Interviewer: The target is a protein adenylyltransferase from Pseudomonadota: MGREIRSVDIAKGGTRFCTCGRIDAEAQKIFDALQKDHWLSGLNKERFCEKLAEYYCELNMIHPFREGNGRVQRIFFEHLALSAGYELDWENVSRDEWIQANIDGVNVNYGPMEKIFKRIVRPL

The starting nanobody, numbered sequentially like the target, is: QVQLVESGGGLVQPGGSLRLSCAASGFSIRLYLMTWVRQAPGKGPEWIADIIVGLARERDDSTKGRFTISRDNAKNTLYLQMTSLKPEDTALYYCTALGWGADGEDSEDYYRGPGTQVTVSS

This is the structural model for those sequences.
Amino acid sequence: MGREIRSVDIAKGGTRFCTCGRIDAEAQKIFDALQKDHWLSGLNKERFCEKLAEYYCELNMIHPFREGNGRVQRIFFEHLALSAGYELDWENVSRDEWIQANIDGVNVNYGPMEKIFKRIVRPL
Amino acid sequence: QVQLVESGGGLVQPGGSLRLSCAASGFSIRLYLMTWVRQAPGKGPEWIADIIVGLARERDDSTKGRFTISRDNAKNTLYLQMTSLKPEDTALYYCTALGWGADGEDSEDYYRGPGTQVTVSS
């Protein structure tokens, strides 16, 4: 029985990440998977962008952010990219494109997010 | 009650080492962006290093290779290992915590400790 309680806490705290042990456990599964994937190290840019988009969207599905306020999540993936030999240049990503890529990711369509990352990921 | 308490500062000679600690209570640091910041008298705050989910980043200039951020989730404690200390490292060092869902330092899920003084002098 996999009852989820995260919606109650999300509604109470807006986008606050403060309340549900179930949400923390599901996020931990994503972080464990990233660790087993060696924090995406050793991948060429094409494969790195593909995996980055997948992990970004999957993590966002567990803890959806309102009004684009995924600042700490974006910082985490910036750290991840740096540790794998890449940097992210957000300068030319419009708000509308970013929001739509996240919406598509909720529907398990990672293509739009992958397209953004291919444009902004650069080798160090 | 949420609390961040730094310790490990003090007076040290140039070339010395210190390990700063930031003990957190009232919340788990595991999913927080944890940051070390320093502020010398008459200067603005200066970012030193941060860590999220075990992925760390240290500043890539004046402290490069000398300061290392780490954490121990079981002890709910953040660390800053400082080596080869210089007089210009003299400052108040404090830690901050920003929750995964928070959008800025005005968030109710943002915490800041009172700091620990590091003084590097002969």
């Amino acid at each position: 029985m996999g009852r989820e309680i995260r919606s109650v806490d999300i509604a109470k705290g807006g986008t606050r990440f403060c309340t549900c042990g179930r949400i923390d456990a599901e996020a931990q599964k994503i972080f464990d998977a990233l660790q087993k994937d060696h924090w995406l190290s050793g991948l060429n840019k094409e494969r790195f962008c593909e995996k980055l988009a997948e992990y970004y969207c999957e993590l966002n599905m567990i803890h959806p952010f309102r009004e684009g306020n995924g600042r700490v999540q974006r910082i985490f993936f910036e750290h991840l990219a740096l540790s794998a030999g890449y940097e992210l240049d957000w300068e030319n990503v419009s708000r509308d494109e970013w929001i739509q890529a996240n919406i598509d990711g909720v529907n398990v369509n990672y293509g739009p997010m992958e397209k953004i990352f291919k444009r902004i990921v650069r080798p160090l | 009650q949420v609390q961040l308490v730094e310790s490990g500062g003090g007076l040290v000679q140039p070339g010395g080492s210190l390990r700063l600690s930031c003990a957190a209570s009232g919340f788990s640091i595991r999913l927080y962006l944890m940051t070390w910041v320093r502020q010398a008298p008459g200067k603005g705050p200066e970012w030193i290093a941060d860590i999220i989910v075990g992925l760390a980043r240290e500043r890539d200039d004046s402290t490069k290779g000398r300061f290392t951020i780490s954490r121990d989730n079981a002890k709910n404690t953040l660390y800053l290992q400082m080596t080869s200390l210089k007089p210009e490292d003299t400052a108040l060092y404090y830690c901050t915590a920003l929750g995964w869902g928070a959008d800025g330092e005005d968030s109710e899920d943002y915490y800041r400790g009172p700091g620990t003084q590091v003084t590097v002098s002969s």

Designer: Every structure and binding effect here is computed, not measured.

Interviewer: The first mutant is R57T+G101R. Binder Arg57 rests against target His79, and Gly101 grazes target Phe65. What happens?

Designer: The pair is predicted to diminish binding. Thr57 keeps the His79 contact and adds a hydrogen bond, but Arg101 finds no steady partner. The binder shifts, and its Trp100 loses target Phe65. Either change could be responsible.

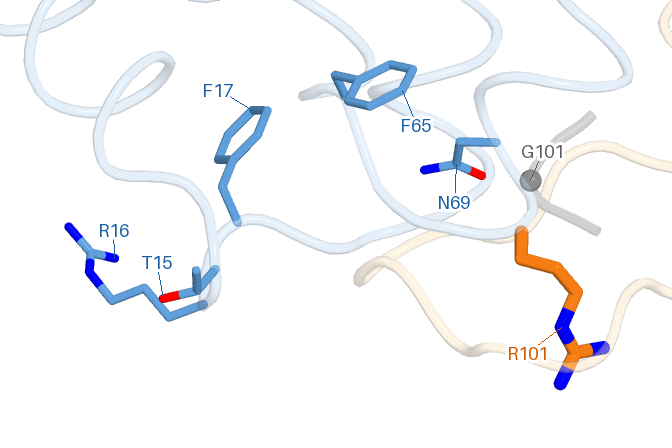
G101R near target Arg16, Phe17, Phe65 and Asn69, with the old side chain gray, the new one orange and target residues blue. Dashes in these pictures mark polar contacts in a single prediction; some don't hold up in repeat predictions, and the text doesn't count them.

Interviewer: What about R30K+D50W+L55I+G99I? Arg30 and Asp50 hydrogen-bond to target Gln28 and His79, respectively. Leu55 contacts target Trp39, Phe76, His79 and Leu80, while Gly99 brushes target Val72.

Designer: This mutant is expected to reduce affinity sharply. It cannot be placed reliably on the target, so its contacts are unknown. Bulk at position 50 might crowd the interface, but the four effects are inseparable.

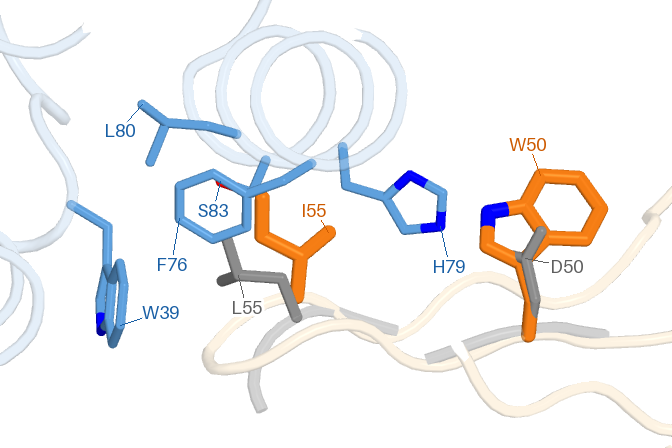
L55I and D50W, laid onto the earlier pose, with target Trp39, Phe76, His79 and Leu80.

Interviewer: W100M changes a CDR3 tryptophan nestled among target Phe31, Leu59, Phe65, Val72, Gln73 and Phe76. How does it fare?

Designer: Predicted binding is essentially unchanged, and the starting design remains the baseline. Met100 still reaches target Phe31, Val72 and Phe76. A long, flexible, nonpolar side chain apparently fills enough of this hydrophobic pocket.

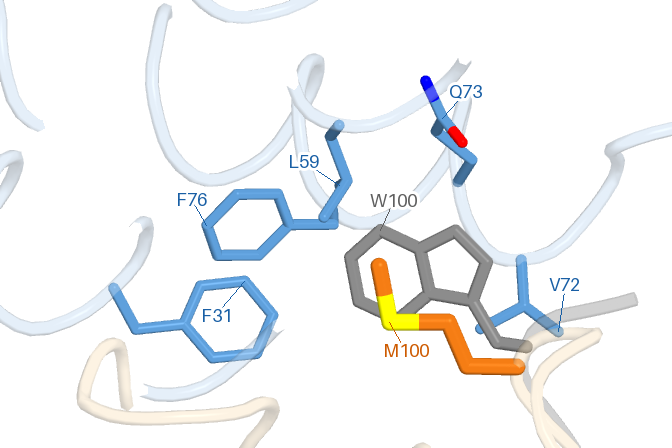
W100M among target Phe31, Leu59, Val72, Gln73 and Phe76, with the old binder laid onto the new pose.

Interviewer: And W100I, in the same pocket?

Designer: That is predicted to diminish binding greatly, leaving no dependable binding arrangement. Isoleucine is also nonpolar, but it is shorter than methionine and branches beside the backbone, so reach and shape probably matter too.

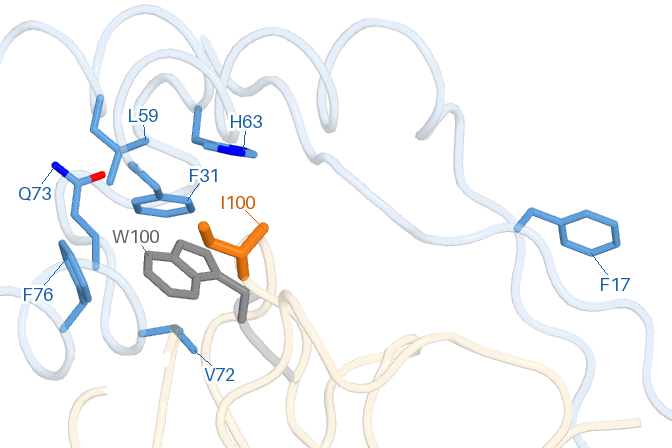
W100I with target Phe31, Leu59, His63, Val72 and Phe76.

Interviewer: D50G removes the CDR2 side chain that hydrogen-bonds to target His79. What follows?

Designer: A large reduction in affinity is expected, and the binder's placement becomes uncertain. The aspartate may anchor CDR2 to the target helix, although glycine could also loosen the binder's own structure.

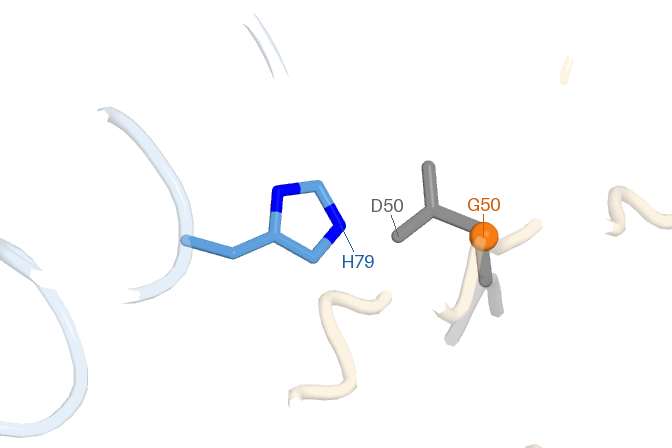
D50G beside target His79.

Interviewer: In CDR3, Gly104 only skims target Arg71. What does G104S do?

Designer: It is predicted to boost binding and becomes the baseline. The binder shifts, yet Ser104 also just skims Arg71, so the contacts don't explain the gain. Serine might restrict the loop's flexibility.

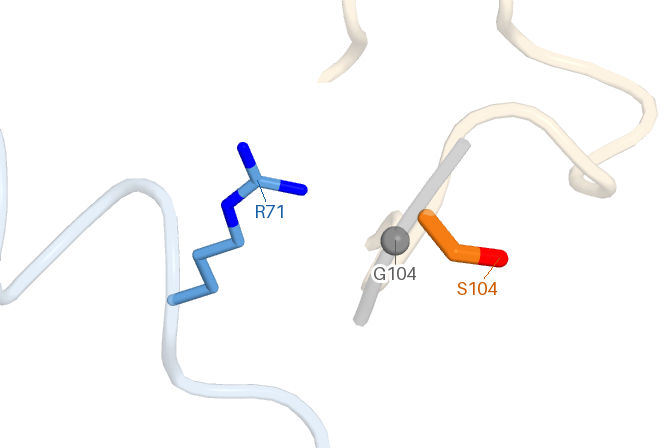
G104S beside target Arg71.

Interviewer: Next is R30W+Y111V. Arg30 in CDR1 hydrogen-bonds to target Gln28, while Tyr111 in CDR3 has no lasting target contact.

Designer: Together they are expected to enhance affinity, and both carry forward. Trp30 lies along target Asp24, Ala27, Gln28 and Phe31, while Val111 remains unengaged. As the binder resettles, its Gly54 and Ala56 form backbone hydrogen bonds with target Val8 and Arg6. A broad ring covering one helix face is the likelier cause, though the pair doesn't isolate it.

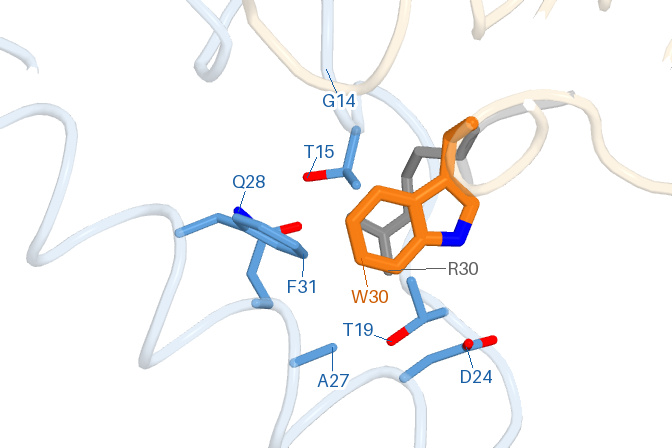
R30W with target Asp24, Ala27, Gln28 and Phe31, the old binder laid onto the new pose.

Interviewer: How about L55T+R57Y? Leu55 touches target Ile5, Ser7, Trp39, Phe76, His79 and Leu80. Arg57 hydrogen-bonds to target His79 and lies against target Ile5 and the like-charged Arg3.

Designer: They are predicted to diminish binding substantially. Thr55 keeps only target Phe76 and His79, Tyr57 meets target His79 and Leu82, and the backbone bonds to target Val8 and Arg6 disappear. Threonine may be too small and polar for that greasy patch, though tyrosine could contribute.

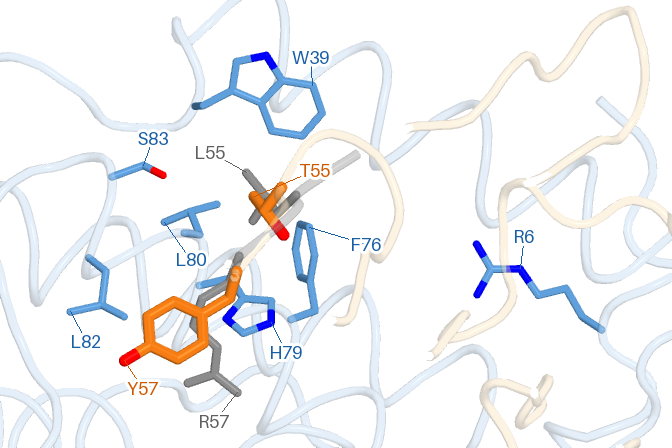
L55T and R57Y with target Trp39, Phe76, His79, Leu80 and Leu82.

Interviewer: Take G54P+D103T. Gly54 bonds to the backbone of target Val8. Asp103 contacts target Gly68 and Asn69, hydrogen-bonding to the latter's backbone.

Designer: Expected affinity is greatly reduced. Pro54 keeps the Val8 bond and touches target Trp39, which binder Leu55 loses. Thr103 merely grazes target Arg66. Proline's rigidity, the missing aspartate contacts, or both could be responsible.

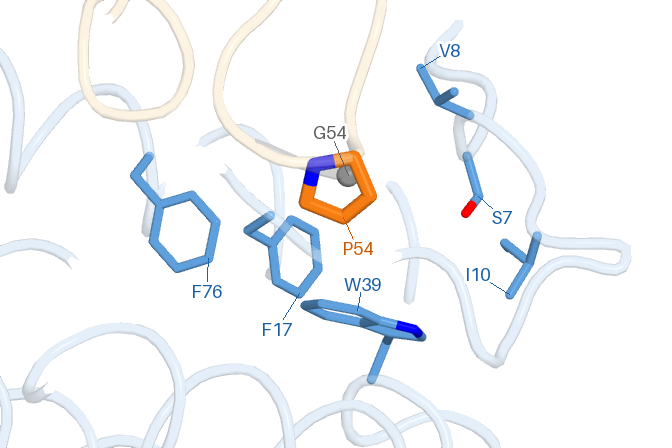
G54P near target Ser7, Val8, Ile10 and Trp39.

Interviewer: Then comes R57K+G101F+A102S+V111Y. Arg57 touches target Arg3, Ile5 and His79. Gly101 brushes target Pro64, Glu67 and Gly68, Ala102 brushes target Arg71 and Val72, and Val111 has no steady partner.

Designer: This combination is predicted to boost binding and becomes the baseline. Phe101 settles against target Ile23, Ile62 and His63, and the backbones of binder Gly99 and Trp100 bond to target Asn69, which binder Asp103 stops hydrogen-bonding to. Lys57 contacts target Gly2, Ile5 and His79, while Ser102 and the restored Tyr111 make no lasting contact. Added hydrophobic burial and less repulsion from target Arg3 are both plausible reasons.

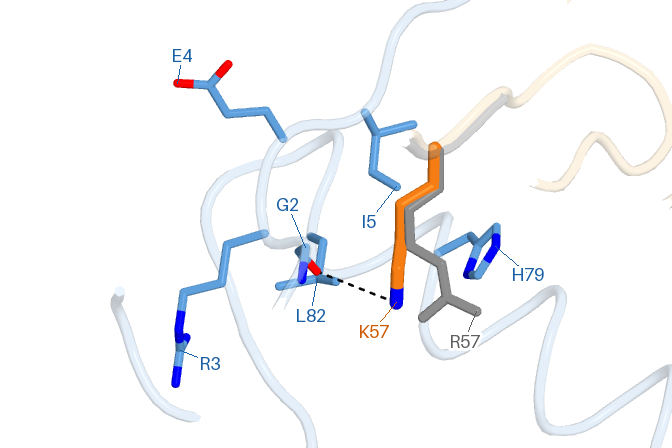
R57K with target Gly2, Arg3, Ile5 and His79.

Interviewer: What of W30S+L98G? Trp30 covers target Asp24, Ala27, Gln28 and Phe31, and Leu98 leans on target Val72.

Designer: The mutant is expected to reduce affinity severely, and it sits differently on the target. Ser30 has no stable contact, and Gly98 hardly reaches target Phe17 and Val72. Losing nonpolar surface from two loops probably explains it.

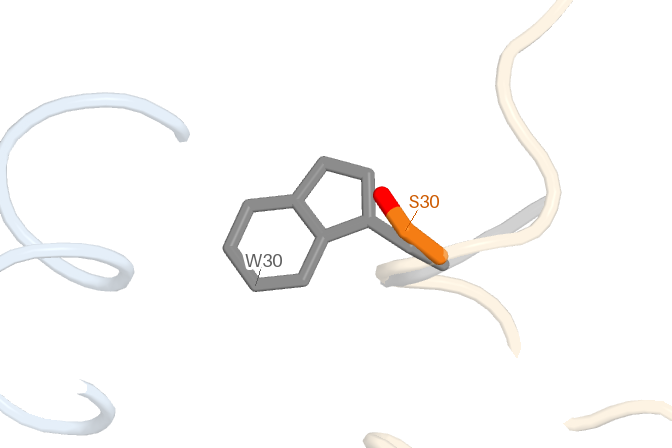
W30S, with the old binder laid onto the new pose and no target residue close enough to draw.

Interviewer: W30G+F101G changes that same tryptophan, plus the ring against target Ile23, Ile62 and His63. The result?

Designer: Predicted binding is strongly diminished, again in a different pose. Gly30 leaves the helix, and Gly101 only skims target Pro64 and Glu67. The rings may hold the binder's orientation, but their separate shares are unclear.

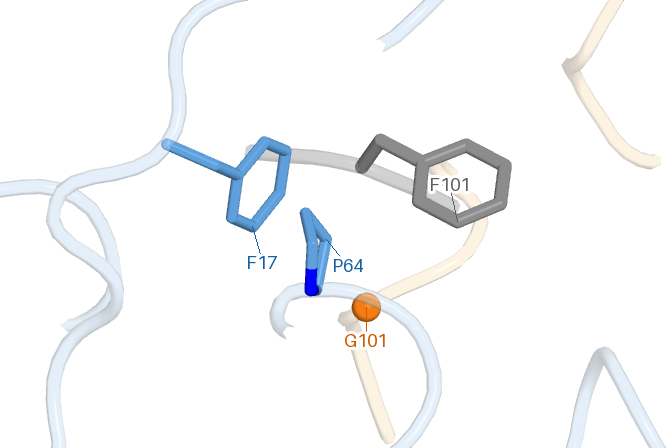
F101G near target Phe17 and Pro64, with the old binder laid onto the new pose.

Interviewer: And W100T? Trp100 now contacts target Phe31, Leu59, Val72, Gln73 and Phe76, with hydrogen bonds to Gln73 and the Asn69 backbone.

Designer: It is expected to reduce affinity. Thr100 leaves the pocket for target Arg66, bonding to its backbone. Like isoleucine, threonine is short and branched, and probably cannot fill the space.

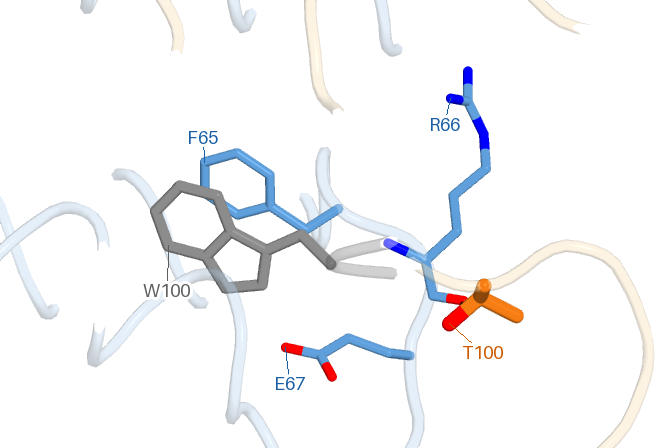
W100T with target Phe65, Arg66 and Glu67, the old binder laid onto the new pose.

Interviewer: G54L adds a side chain where the binder's backbone pairs with target Val8. What does that do?

Designer: The change is predicted to diminish binding. Leu54 reaches target Trp39, but the binder shifts and loses its backbone bonds to target Val8 and Arg6. Glycine seemingly allows a closer fit.

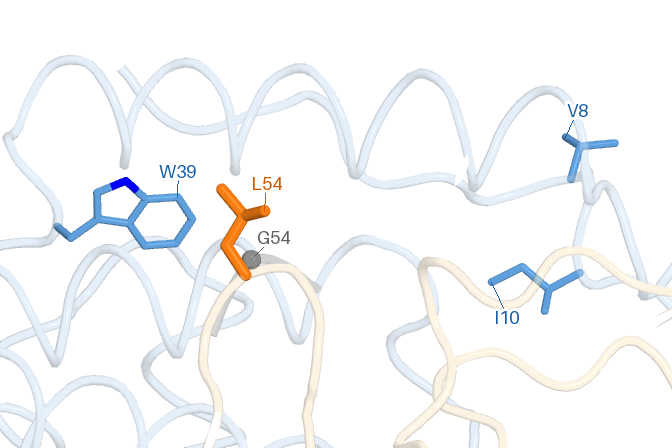
G54L with target Val8, Ile10 and Trp39.

Interviewer: Consider A56Q+K57N+L98T+F101M. Ala56 pairs with the backbone of target Arg6, and Lys57 touches target Gly2, Ile5 and His79. Leu98 meets target Val72, and Phe101 meets target Ile23, Ile62 and His63.

Designer: These changes are expected to reduce affinity by a wide margin. The pose shifts, Gln56 loses the backbone bond, and Asn57 loses target Gly2. Thr98 retains target Val72, but Met101 keeps only target His63. The cost may be spread across CDR2 and CDR3.

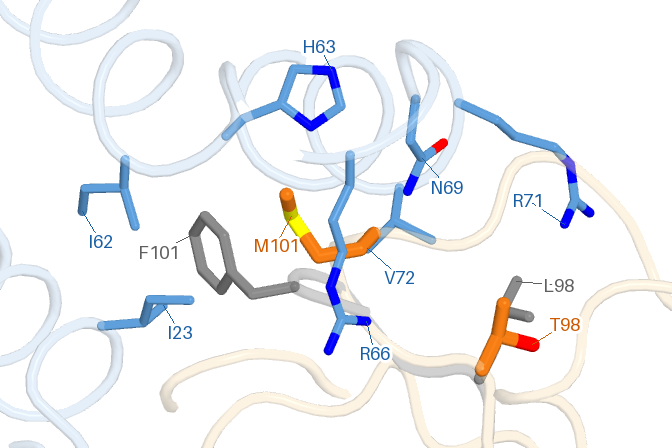
F101M and L98T with target Ile23, Ile62, His63 and Val72.

Interviewer: What does W30T do alone, where the ring lies along target Asp24, Ala27, Gln28 and Phe31?

Designer: It is predicted to diminish binding. Thr30 just grazes target Gln28, and the shifted binder loses its CDR2 backbone bonds to target Val8 and Arg6. This suggests the tryptophan helps position more than its own loop.

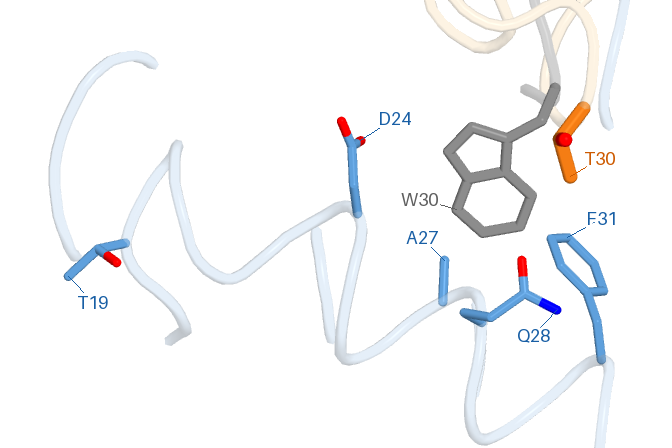
W30T with target Asp24, Ala27, Gln28 and Phe31.

Interviewer: And G54H, at the glycine bonded to target Val8?

Designer: Histidine is expected to reduce affinity. It touches target Trp39, but the Val8 bond goes, binder Leu55 loses Trp39, and binder Glu58 loses its salt bridge to target Arg6. Side chains here seem to gain Trp39 at the expense of neighboring interactions.

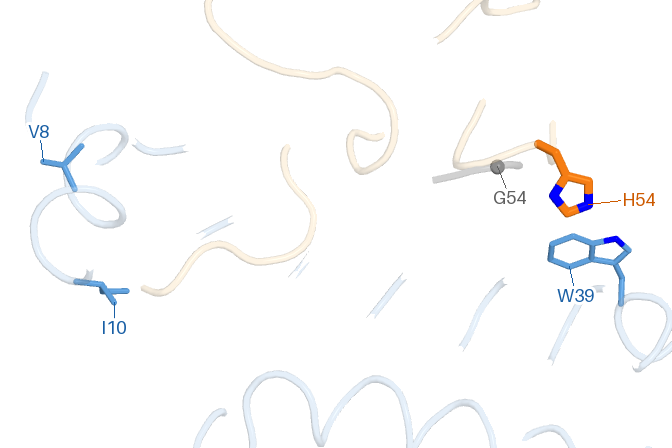
G54H with target Val8, Ile10 and Trp39.

Interviewer: How does W30R+L98G+W100F+S102A fare? Trp30 covers the helix around target Gln28, Leu98 touches target Val72, Trp100 fills its pocket, and Ser102 has no steady partner.

Designer: It is predicted to diminish binding greatly. Arg30 holds only target Gln28, Gly98 scarcely reaches target Val72, and Ala102 stays free. Phe100 keeps the pocket contacts without the hydrogen bonds, and the shifted binder loses its bond to target Val8. Several losses probably add up, so phenylalanine cannot be judged alone.

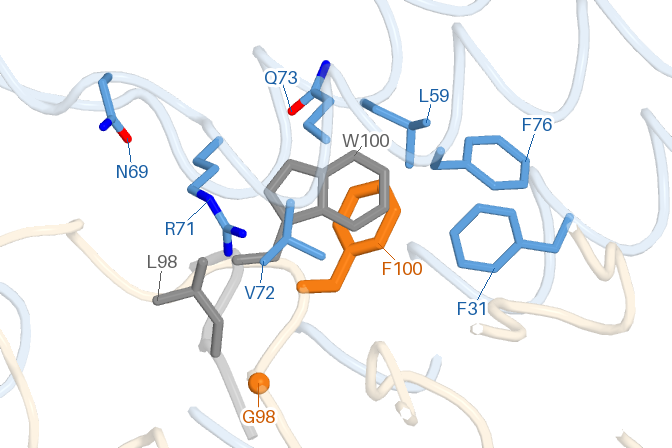
W100F and L98G with target Phe31, Leu59, Asn69, Val72, Gln73 and Phe76.

Interviewer: Which design comes out best overall?

Designer: The one carrying R30W+R57K+G101F+A102S+G104S, which is predicted to boost binding greatly over the start and has a confidently modelled interface: QVQLVESGGGLVQPGGSLRLSCAASGFSIWLYLMTWVRQAPGKGPEWIADIIVGLAKERDDSTKGRFTISRDNAKNTLYLQMTSLKPEDTALYYCTALGWFSDSEDSEDYYRGPGTQVTVSS

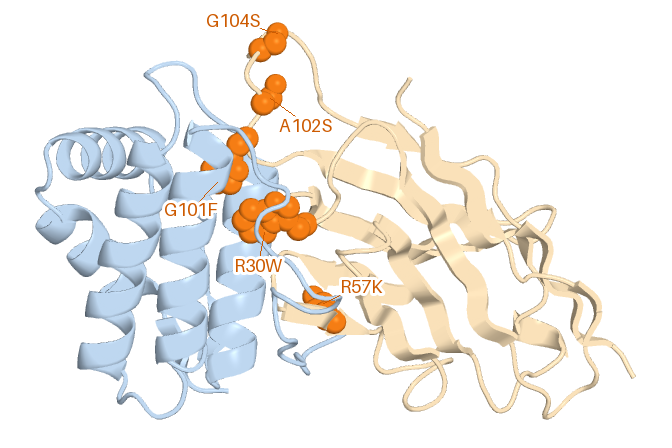
The final complex, with the target pale blue, the binder pale orange and side chains that differ from the start as orange spheres.

Interviewer: So what does this target want from a binder?

Designer: The predictions favor large nonpolar side chains against its helices. Binder Trp30 covers target Ala27, Gln28 and Phe31, and Trp100 fills the pocket around target Leu59, Val72 and Phe76, where methionine is tolerated in the starting design. Binder Phe101, Leu55 and Leu98 add packing, though their evidence comes from combined changes.

In CDR2, they favor Asp50 bonding to target His79, and small Gly54 and Ala56 pairing with the backbone of target Val8 and Arg6. Binder Lys57 may suit the neighborhood of target Arg3, and Ser104 in CDR3 helps for unclear reasons. They argue against small residues at binder position 30, short branched ones at 100, stripping the side chain from 50, and adding bulk at 54.